# A minibinder against an ABC transporter ATP-binding protein

The target is an ABC transporter ATP-binding protein, or possibly one domain of it.

Target sequence: MNIKIKNLNKSYGNEIVFKDFNIDFSDEQINCIVGKSGCGKSTLLNIIAGLIEAQSGEISGVSMNDISYIFQEDRLIEWLTVRENLELALKRYFDNSTLTNKVNEVLKLVGIYDIKDKYPNKLSGGMRQRINIARAFGKPSKLILMDEPFKSLDYKLKYTIIDEFKNLLNREKRMVILVTHDLDEAIYFRGNIIVFRDKPVEIAGVFNNKLEECKNEVLKIM

Starting binder: MNKEFEKGFDEVAKNIDNDEGLIDLFQEIEKLAKKYGVDPEKAKKAALEFSDFYVEELRKLEKAGKSKSAKVDKKKLKKEMLKLLKKYIGNN

Predicted structure:
């Protein structure tokens, strides 16, 4: 899968976010967008997901129905159990005869099947994030968009969950476009790193993050 | 029927065809039920049956060869929700 964005234009009143902006995302790789807060990273994801409209431009290589989105804010329904949260999110993609089995499958996949009848307010932040991951993988999607997905997790838990997420990607291939302000997260993913600078958005650099040396190069241009 | 609860539902239902629309609906219905004194468990039951109705209507559109961007008739959705509110919460 190769996602291409051509000649993207987006403004909010007098603030130009994208001006004739172009970007390509490589197939089967994790793509991390880094940059300062407010530099258009989330705006790009929301445009790709069809949640907001650009003034002009083209997106090719993916359709909106092929996208799972892990939002920065927790979107769990507190008055539904874990299982009910997954059933509600997935019922439009699976018929009644297969929905229960699919929900059980993804809950086992992320290691939280045992808590399927608990409510989200009884769960740790890590377990809540595993529900979000289960929801994203449960949808039959080709692209996962992630907007600051680990921001609220402590250091040790964050990297444990990142490892689990990467293992899931090895089993069920999806392209990932991840937005973060935390360069260490981006380095840890071992994917492409794309550096955004301030508005109108410019791509300051693109790095193949196979080597630790990338961190110093990225820091020079952030 | 609590008119403010109905109005809040109508506002959220306008976006139900968005990818996250059912999740948004349930999150807002919980808040509205608490705010306007509607029994949360009855509101939950109405919302769950409404979500099943909505998904079934989407499946009918898909079987009829409609595009994935096809939207369920909003008048039909409103009629069903009023029926479910009457069933679980009543006219009182």

All structures here are models, and every effect on binding is a computed estimate that no experiment has tested.

## Helix 2 and the target's Arg75 to Trp79 loop

Candidate 1 changes the binder's isoleucine 29, which rests against target Trp79, to phenylalanine, and asparagine 91, a loop residue without lasting target contact, to glutamate. Predicted binding is essentially unchanged, so the starting design stays. Phe29 still meets Trp79 and Glu91 finds no partner, suggesting that a larger side chain at 29 adds little.

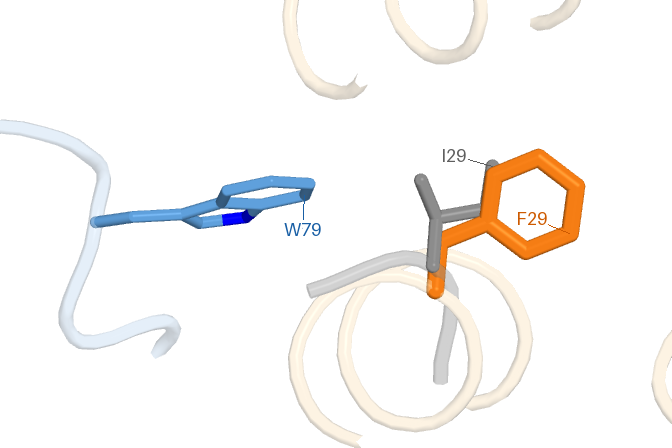
Isoleucine 29 to phenylalanine beside target Trp79, with the old side chain gray, the new one orange and the target blue. The close-ups each come from a single predicted structure, whose polar contacts are dashed; the discussion ignores those that don't recur across predictions.

Candidate 2 changes isoleucine 23 to valine, phenylalanine 26 to threonine and lysine 68 to leucine. Ile23 lies against target Arg75, Ile77 and Arg135, Phe26 against Ile77, Trp79, Leu80 and Leu88, and Lys68 against Asn65. The calculation finds little difference. Val23 touches target Arg75, Leu88 and Ala89, Thr26 keeps Ile77 and Leu88, and Leu68 makes a backbone hydrogen bond to Asn65. Smaller side chains apparently cover this largely nonpolar patch adequately.

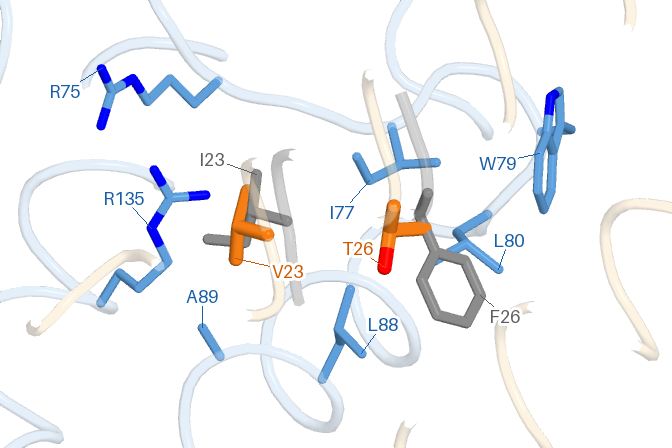
Isoleucine 23 to valine and phenylalanine 26 to threonine, with target Arg75, Ile77, Trp79 and Leu88.

In candidate 3, aspartate 19 goes to glycine and glutamate 20 to aspartate. Asp19 hydrogen-bonds to target Tyr93 and pairs with Lys139, while Glu20 touches Phe71 and pairs with Arg75. The prediction comes out level. Gly19 only grazes the target, but Asp20 preserves the Arg75 salt bridge. The polar bonds of Asp19 seem dispensable here.

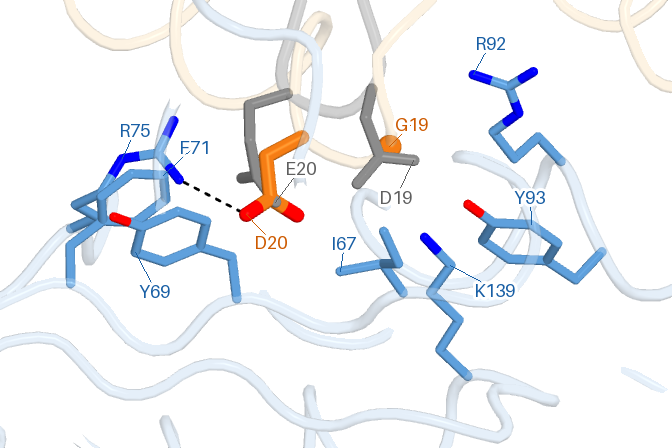
Aspartate 19 to glycine and glutamate 20 to aspartate, near target Arg75, Tyr93 and Lys139.

## The charged surroundings and helix 3

Candidate 4 changes glutamate 20 to asparagine and isoleucine 23 to glutamate, both at target Arg75, along with aspartate 52, the partner of target Lys91, to tyrosine. It is predicted to bind far worse. Asn20 retains only target Phe71, Glu23 touches only Ala89, and Tyr52 has no steady partner. Lost salt bridges and a charge in place of a hydrophobic contact could each contribute.

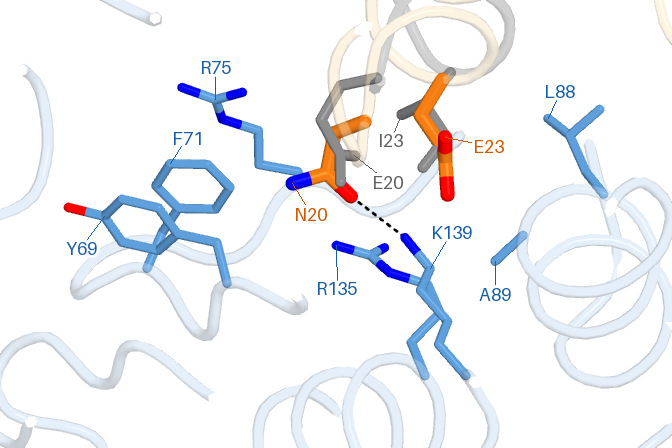
Glutamate 20 to asparagine and isoleucine 23 to glutamate, with target Phe71, Arg75, Ala89 and Arg135.

Candidate 5 alters helix 3: lysine 44 to phenylalanine, aspartate 52 to glutamate and arginine 59 to proline. Lys44 lies along target Trp79 and Leu80 and pairs with Glu84, Asp52 pairs with Lys91, and Arg59 bonds to the backbone of Lys91 and Phe94. The calculation strongly disfavors it. No reliable binding arrangement emerges, so contacts cannot explain the result. Phenylalanine cannot form a salt bridge, and proline may disrupt the helix.

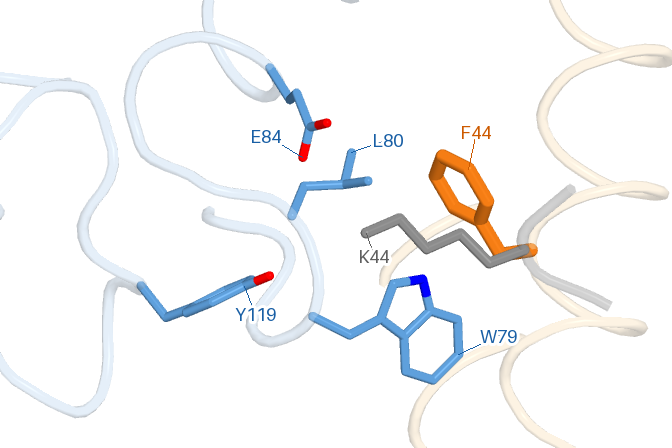
Lysine 44 to phenylalanine, near target Trp79, Leu80, Glu84 and Tyr119.

## Around target Trp79

Candidate 6 changes phenylalanine 26, on the target's nonpolar patch, to valine; glutamate 30, against target Trp79, to glycine; and arginine 59, bonded to target backbone, to lysine. Predicted binding holds about steady. Val26 still reaches target Ile77, Trp79 and Leu88, Gly30 just brushes Trp79, and Lys59 keeps the bond to Phe94. Enough of the original contact probably survives.

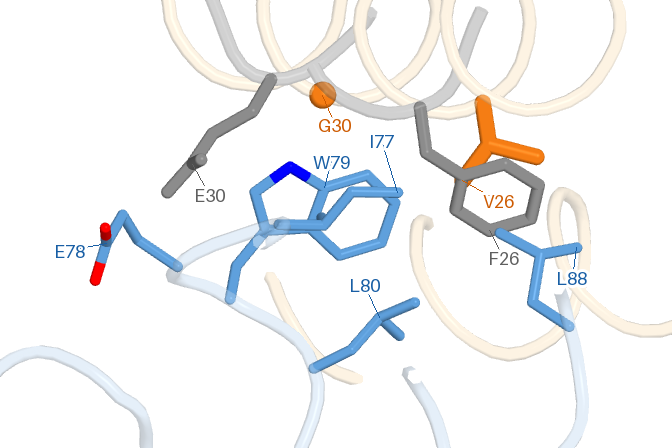
Phenylalanine 26 to valine and glutamate 30 to glycine, with target Ile77, Trp79 and Leu88.

Candidate 7 takes phenylalanine 26, on that same patch, to isoleucine, and glutamine 27, which hydrogen-bonds to the backbone of target Leu76, to tyrosine. It comes out behind in the prediction. Ile26 touches target Ile77 and Leu88, and Tyr27 leans on Ile77 without the hydrogen bond. Since threonine and valine are tolerated at 26, losing the glutamine is the likelier cause, though it is not isolated.

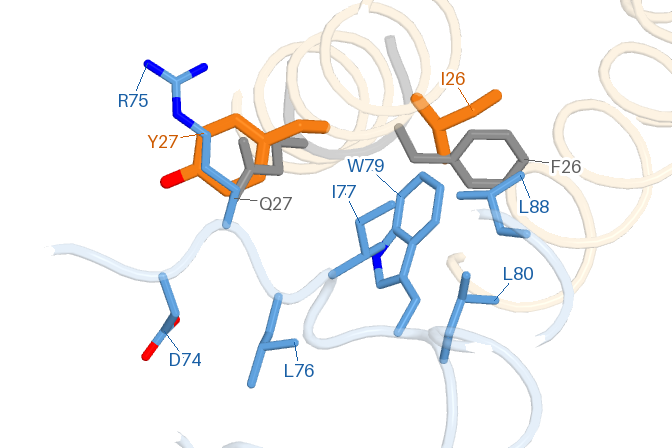
Phenylalanine 26 to isoleucine and glutamine 27 to tyrosine, beside target Leu76, Ile77 and Leu88.

Candidate 8 changes aspartate 24 to serine, glutamate 30 to arginine and lysine 68 to glutamine. The old residues meet target Arg75, Trp79 and Asn65, respectively. Predicted binding is weaker. Arg30 still lies against Trp79 and Gln68 hydrogen-bonds to Asn65, but Ser24 loses the Arg75 salt bridge. That loss may be responsible, as may the charge reversal at 30.

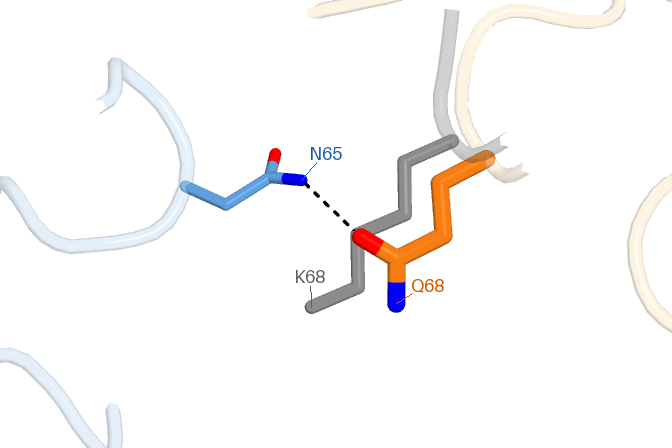
Lysine 68 to glutamine beside target Asn65.

Candidate 9 changes valine 12, in helix 1 and without regular target contact, to alanine, and isoleucine 29, against target Trp79, to alanine. It is favored by the calculation and becomes the best design so far, carrying both substitutions forward. Ala29 still touches Trp79, Ala12 stays off the interface, and binder Asn18 gains a backbone hydrogen bond to target Arg92. The helices may settle differently, but the contacts do not clearly explain the gain.

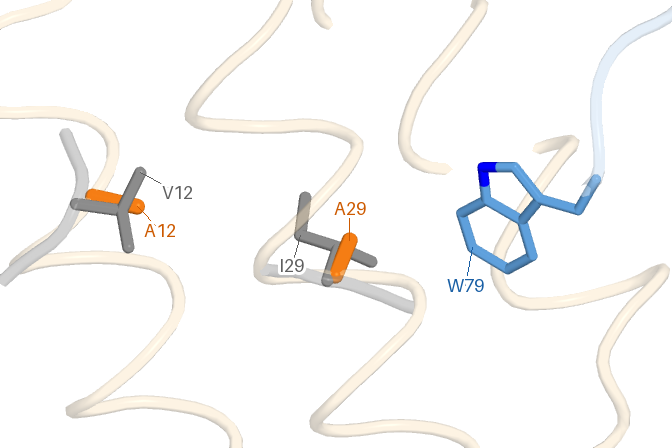
Valine 12 to alanine and isoleucine 29 to alanine, with target Trp79.

## The patch at target Ile77 and Leu88 and its neighbors

Candidate 10 changes aspartate 19, bonded to target Tyr93 and Lys139, to alanine, and phenylalanine 26, now against target Ile77, Leu80 and Leu88, to arginine. Predicted binding is much weaker than for candidate 9. The model cannot place this binder with confidence. Because glycine is tolerated at 19, the likelier problem is arginine's charge among hydrophobic side chains.

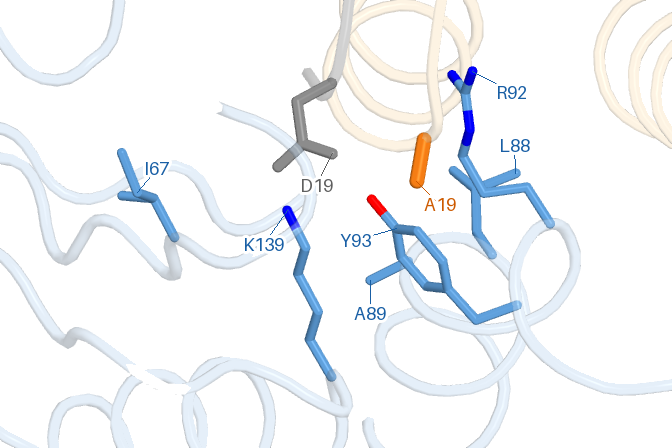
Aspartate 19 to alanine, overlaid on the earlier design's pose, near target Arg92, Tyr93 and Lys139.

Candidate 11 changes phenylalanine 26, on the same hydrophobic residues, to methionine, and lysine 68, which only skims target Asn65, to proline. The calculation has no clear preference, and candidate 9 stays. Met26 spreads over target Ile77, Trp79, Leu80 and Leu88, while Pro68 loses touch with the target. A flexible nonpolar chain seems able to replace the ring, and position 68 appears to contribute little.

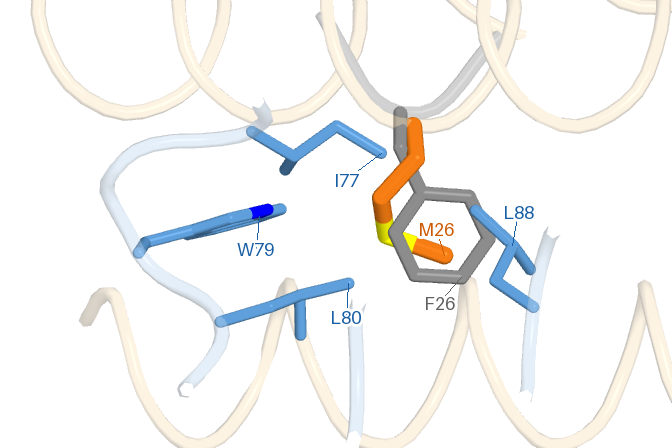
Phenylalanine 26 to methionine among target Ile77, Trp79, Leu80 and Leu88.

Candidate 12 changes leucine 25 to phenylalanine, glutamate 30 to glycine and leucine 48 to tyrosine. Leu25 has no persistent target contact, Glu30 lies against target Trp79 and bonds to its backbone, and Leu48 grazes Lys91. This candidate comes out ahead in the prediction, and all three substitutions enter the best design so far.

Phe25 remains off the interface and Gly30 hardly reaches Trp79, but Tyr48 lies against target Glu84 and Leu88 and hydrogen-bonds to Glu87. Binder Gln27 also gains a bond to the backbone of target Glu78, although Glu20 loses its salt bridge. Tyrosine plausibly supplies the gain, its ring covering nonpolar surface while its hydroxyl meets an acid, but it is not tested alone.

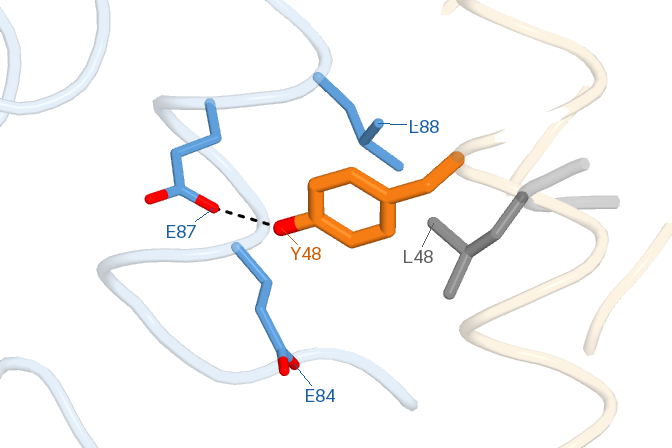
Leucine 48 to tyrosine with target Glu84, Glu87 and Leu88.

## Contacts along both binding helices

Candidate 13 changes aspartate 19 to glutamine, phenylalanine 26 to arginine and glutamine 27 to alanine. Asp19 engages target Tyr93 and Lys139, Phe26 covers Ile77 and Leu88, and Gln27 bonds to Glu78. It falls far behind candidate 12 in the prediction. No trustworthy complex forms in the model. Arg26 is shared with candidate 10, strengthening the suspicion against it, though the other substitutions also remove bonding groups.

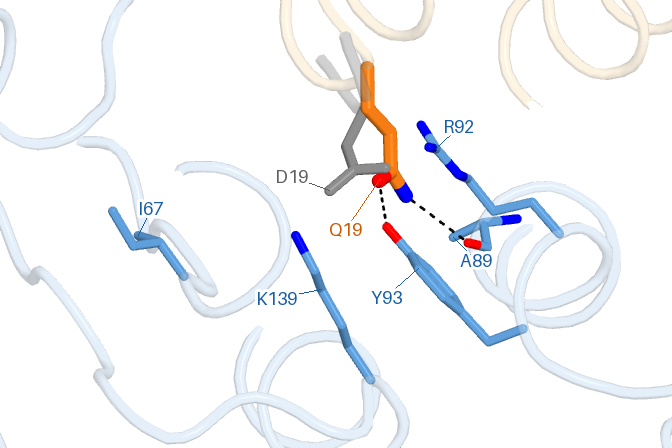
Aspartate 19 to glutamine near target Arg92, Tyr93 and Lys139.

Candidate 14 changes aspartate 19, at target Tyr93 and Lys139, to proline; glycine 30, just within reach of Trp79, to arginine; and tyrosine 48, at Glu84, Glu87 and Leu88, back to leucine. It is predicted to bind worse. Pro19 touches target Leu51 instead, Arg30 lies on Trp79, and Leu48 makes only glancing contacts. This fits a useful role for Tyr48, although Arg30 also appears in the disfavored candidate 8.

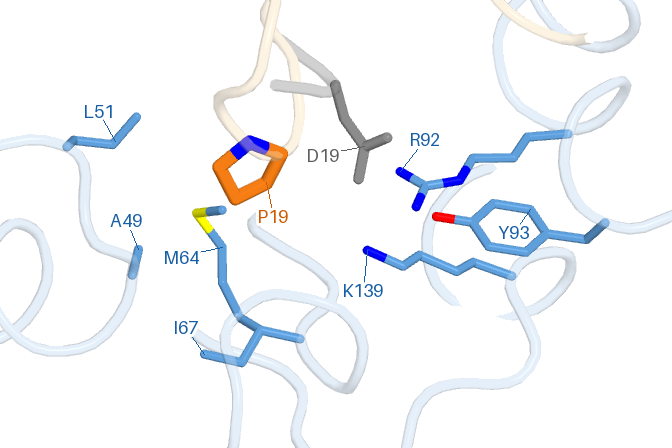
Aspartate 19 to proline with target Leu51, Tyr93 and Lys139.

Candidate 15 changes isoleucine 23 to phenylalanine, phenylalanine 26 to leucine and aspartate 52 to glutamate. Ile23 contacts target Arg75, Leu76, Ile77 and Arg135, Phe26 covers Ile77 and Leu88, and Asp52 pairs with Lys91. It is heavily disfavored by the calculation. Phe23 leaves Arg75 and Leu76 for Leu88 and Ala89, Leu26 loses Leu88, and Glu52 keeps its salt bridge. Binder Asp19 also loses its pairing with target Lys139. The bulky ring at 23 may displace helix 2, though the substitutions cannot be separated.

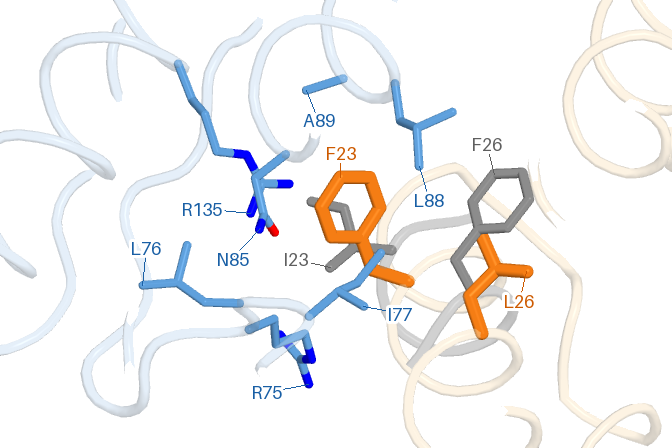
Isoleucine 23 to phenylalanine and phenylalanine 26 to leucine, with target Arg75, Ile77, Leu88 and Arg135.

## What the target wants from a binder

Candidate 12 is the best design overall, with a confidently modeled interface and stronger predicted binding than the start. It carries Ala12, Phe25, Ala29, Gly30 and Tyr48.

Final binder: MNKEFEKGFDEAAKNIDNDEGLIDFFQEAGKLAKKYGVDPEKAKKAAYEFSDFYVEELRKLEKAGKSKSAKVDKKKLKKEMLKLLKKYIGNN

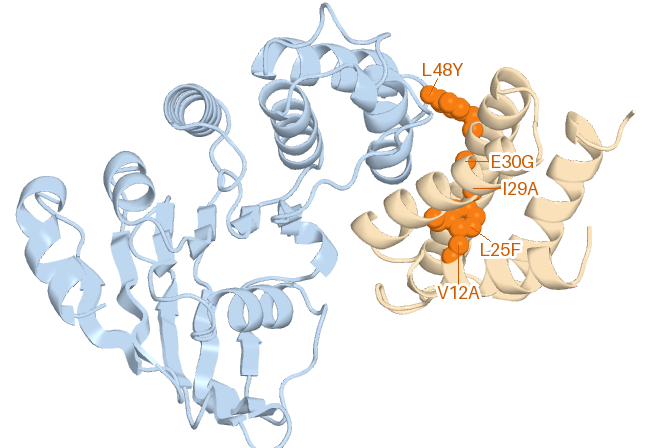
The final complex, with the target pale blue, the binder pale orange and side chains that differ from the start as orange spheres.

The predictions favor uncharged, mostly hydrophobic side chains at binder positions 23 and 26, over the target surface around Ile77 and Leu88. Isoleucine or valine suits 23. Phenylalanine or methionine suits 26, where valine and threonine are also tolerated. On helix 3, the favored design reaches target Glu87 and Leu88 with tyrosine at 48. Near target Trp79, alanine at 29 and glycine at 30 suffice.

Around this center, the predictions favor keeping complementary polar groups on the binder: Asp24 for target Arg75, Gln27 for the loop backbone, Lys44 for Glu84 and Asp52 for Lys91. Every candidate replacing one of these fares worse, always alongside other substitutions. Positions 19 and 68 appear more forgiving.

The calculations argue most against arginine at 26. Glutamate or phenylalanine at 23, arginine at 30 and proline at 19 or 59 also occur only in disfavored candidates, though their individual effects remain uncertain.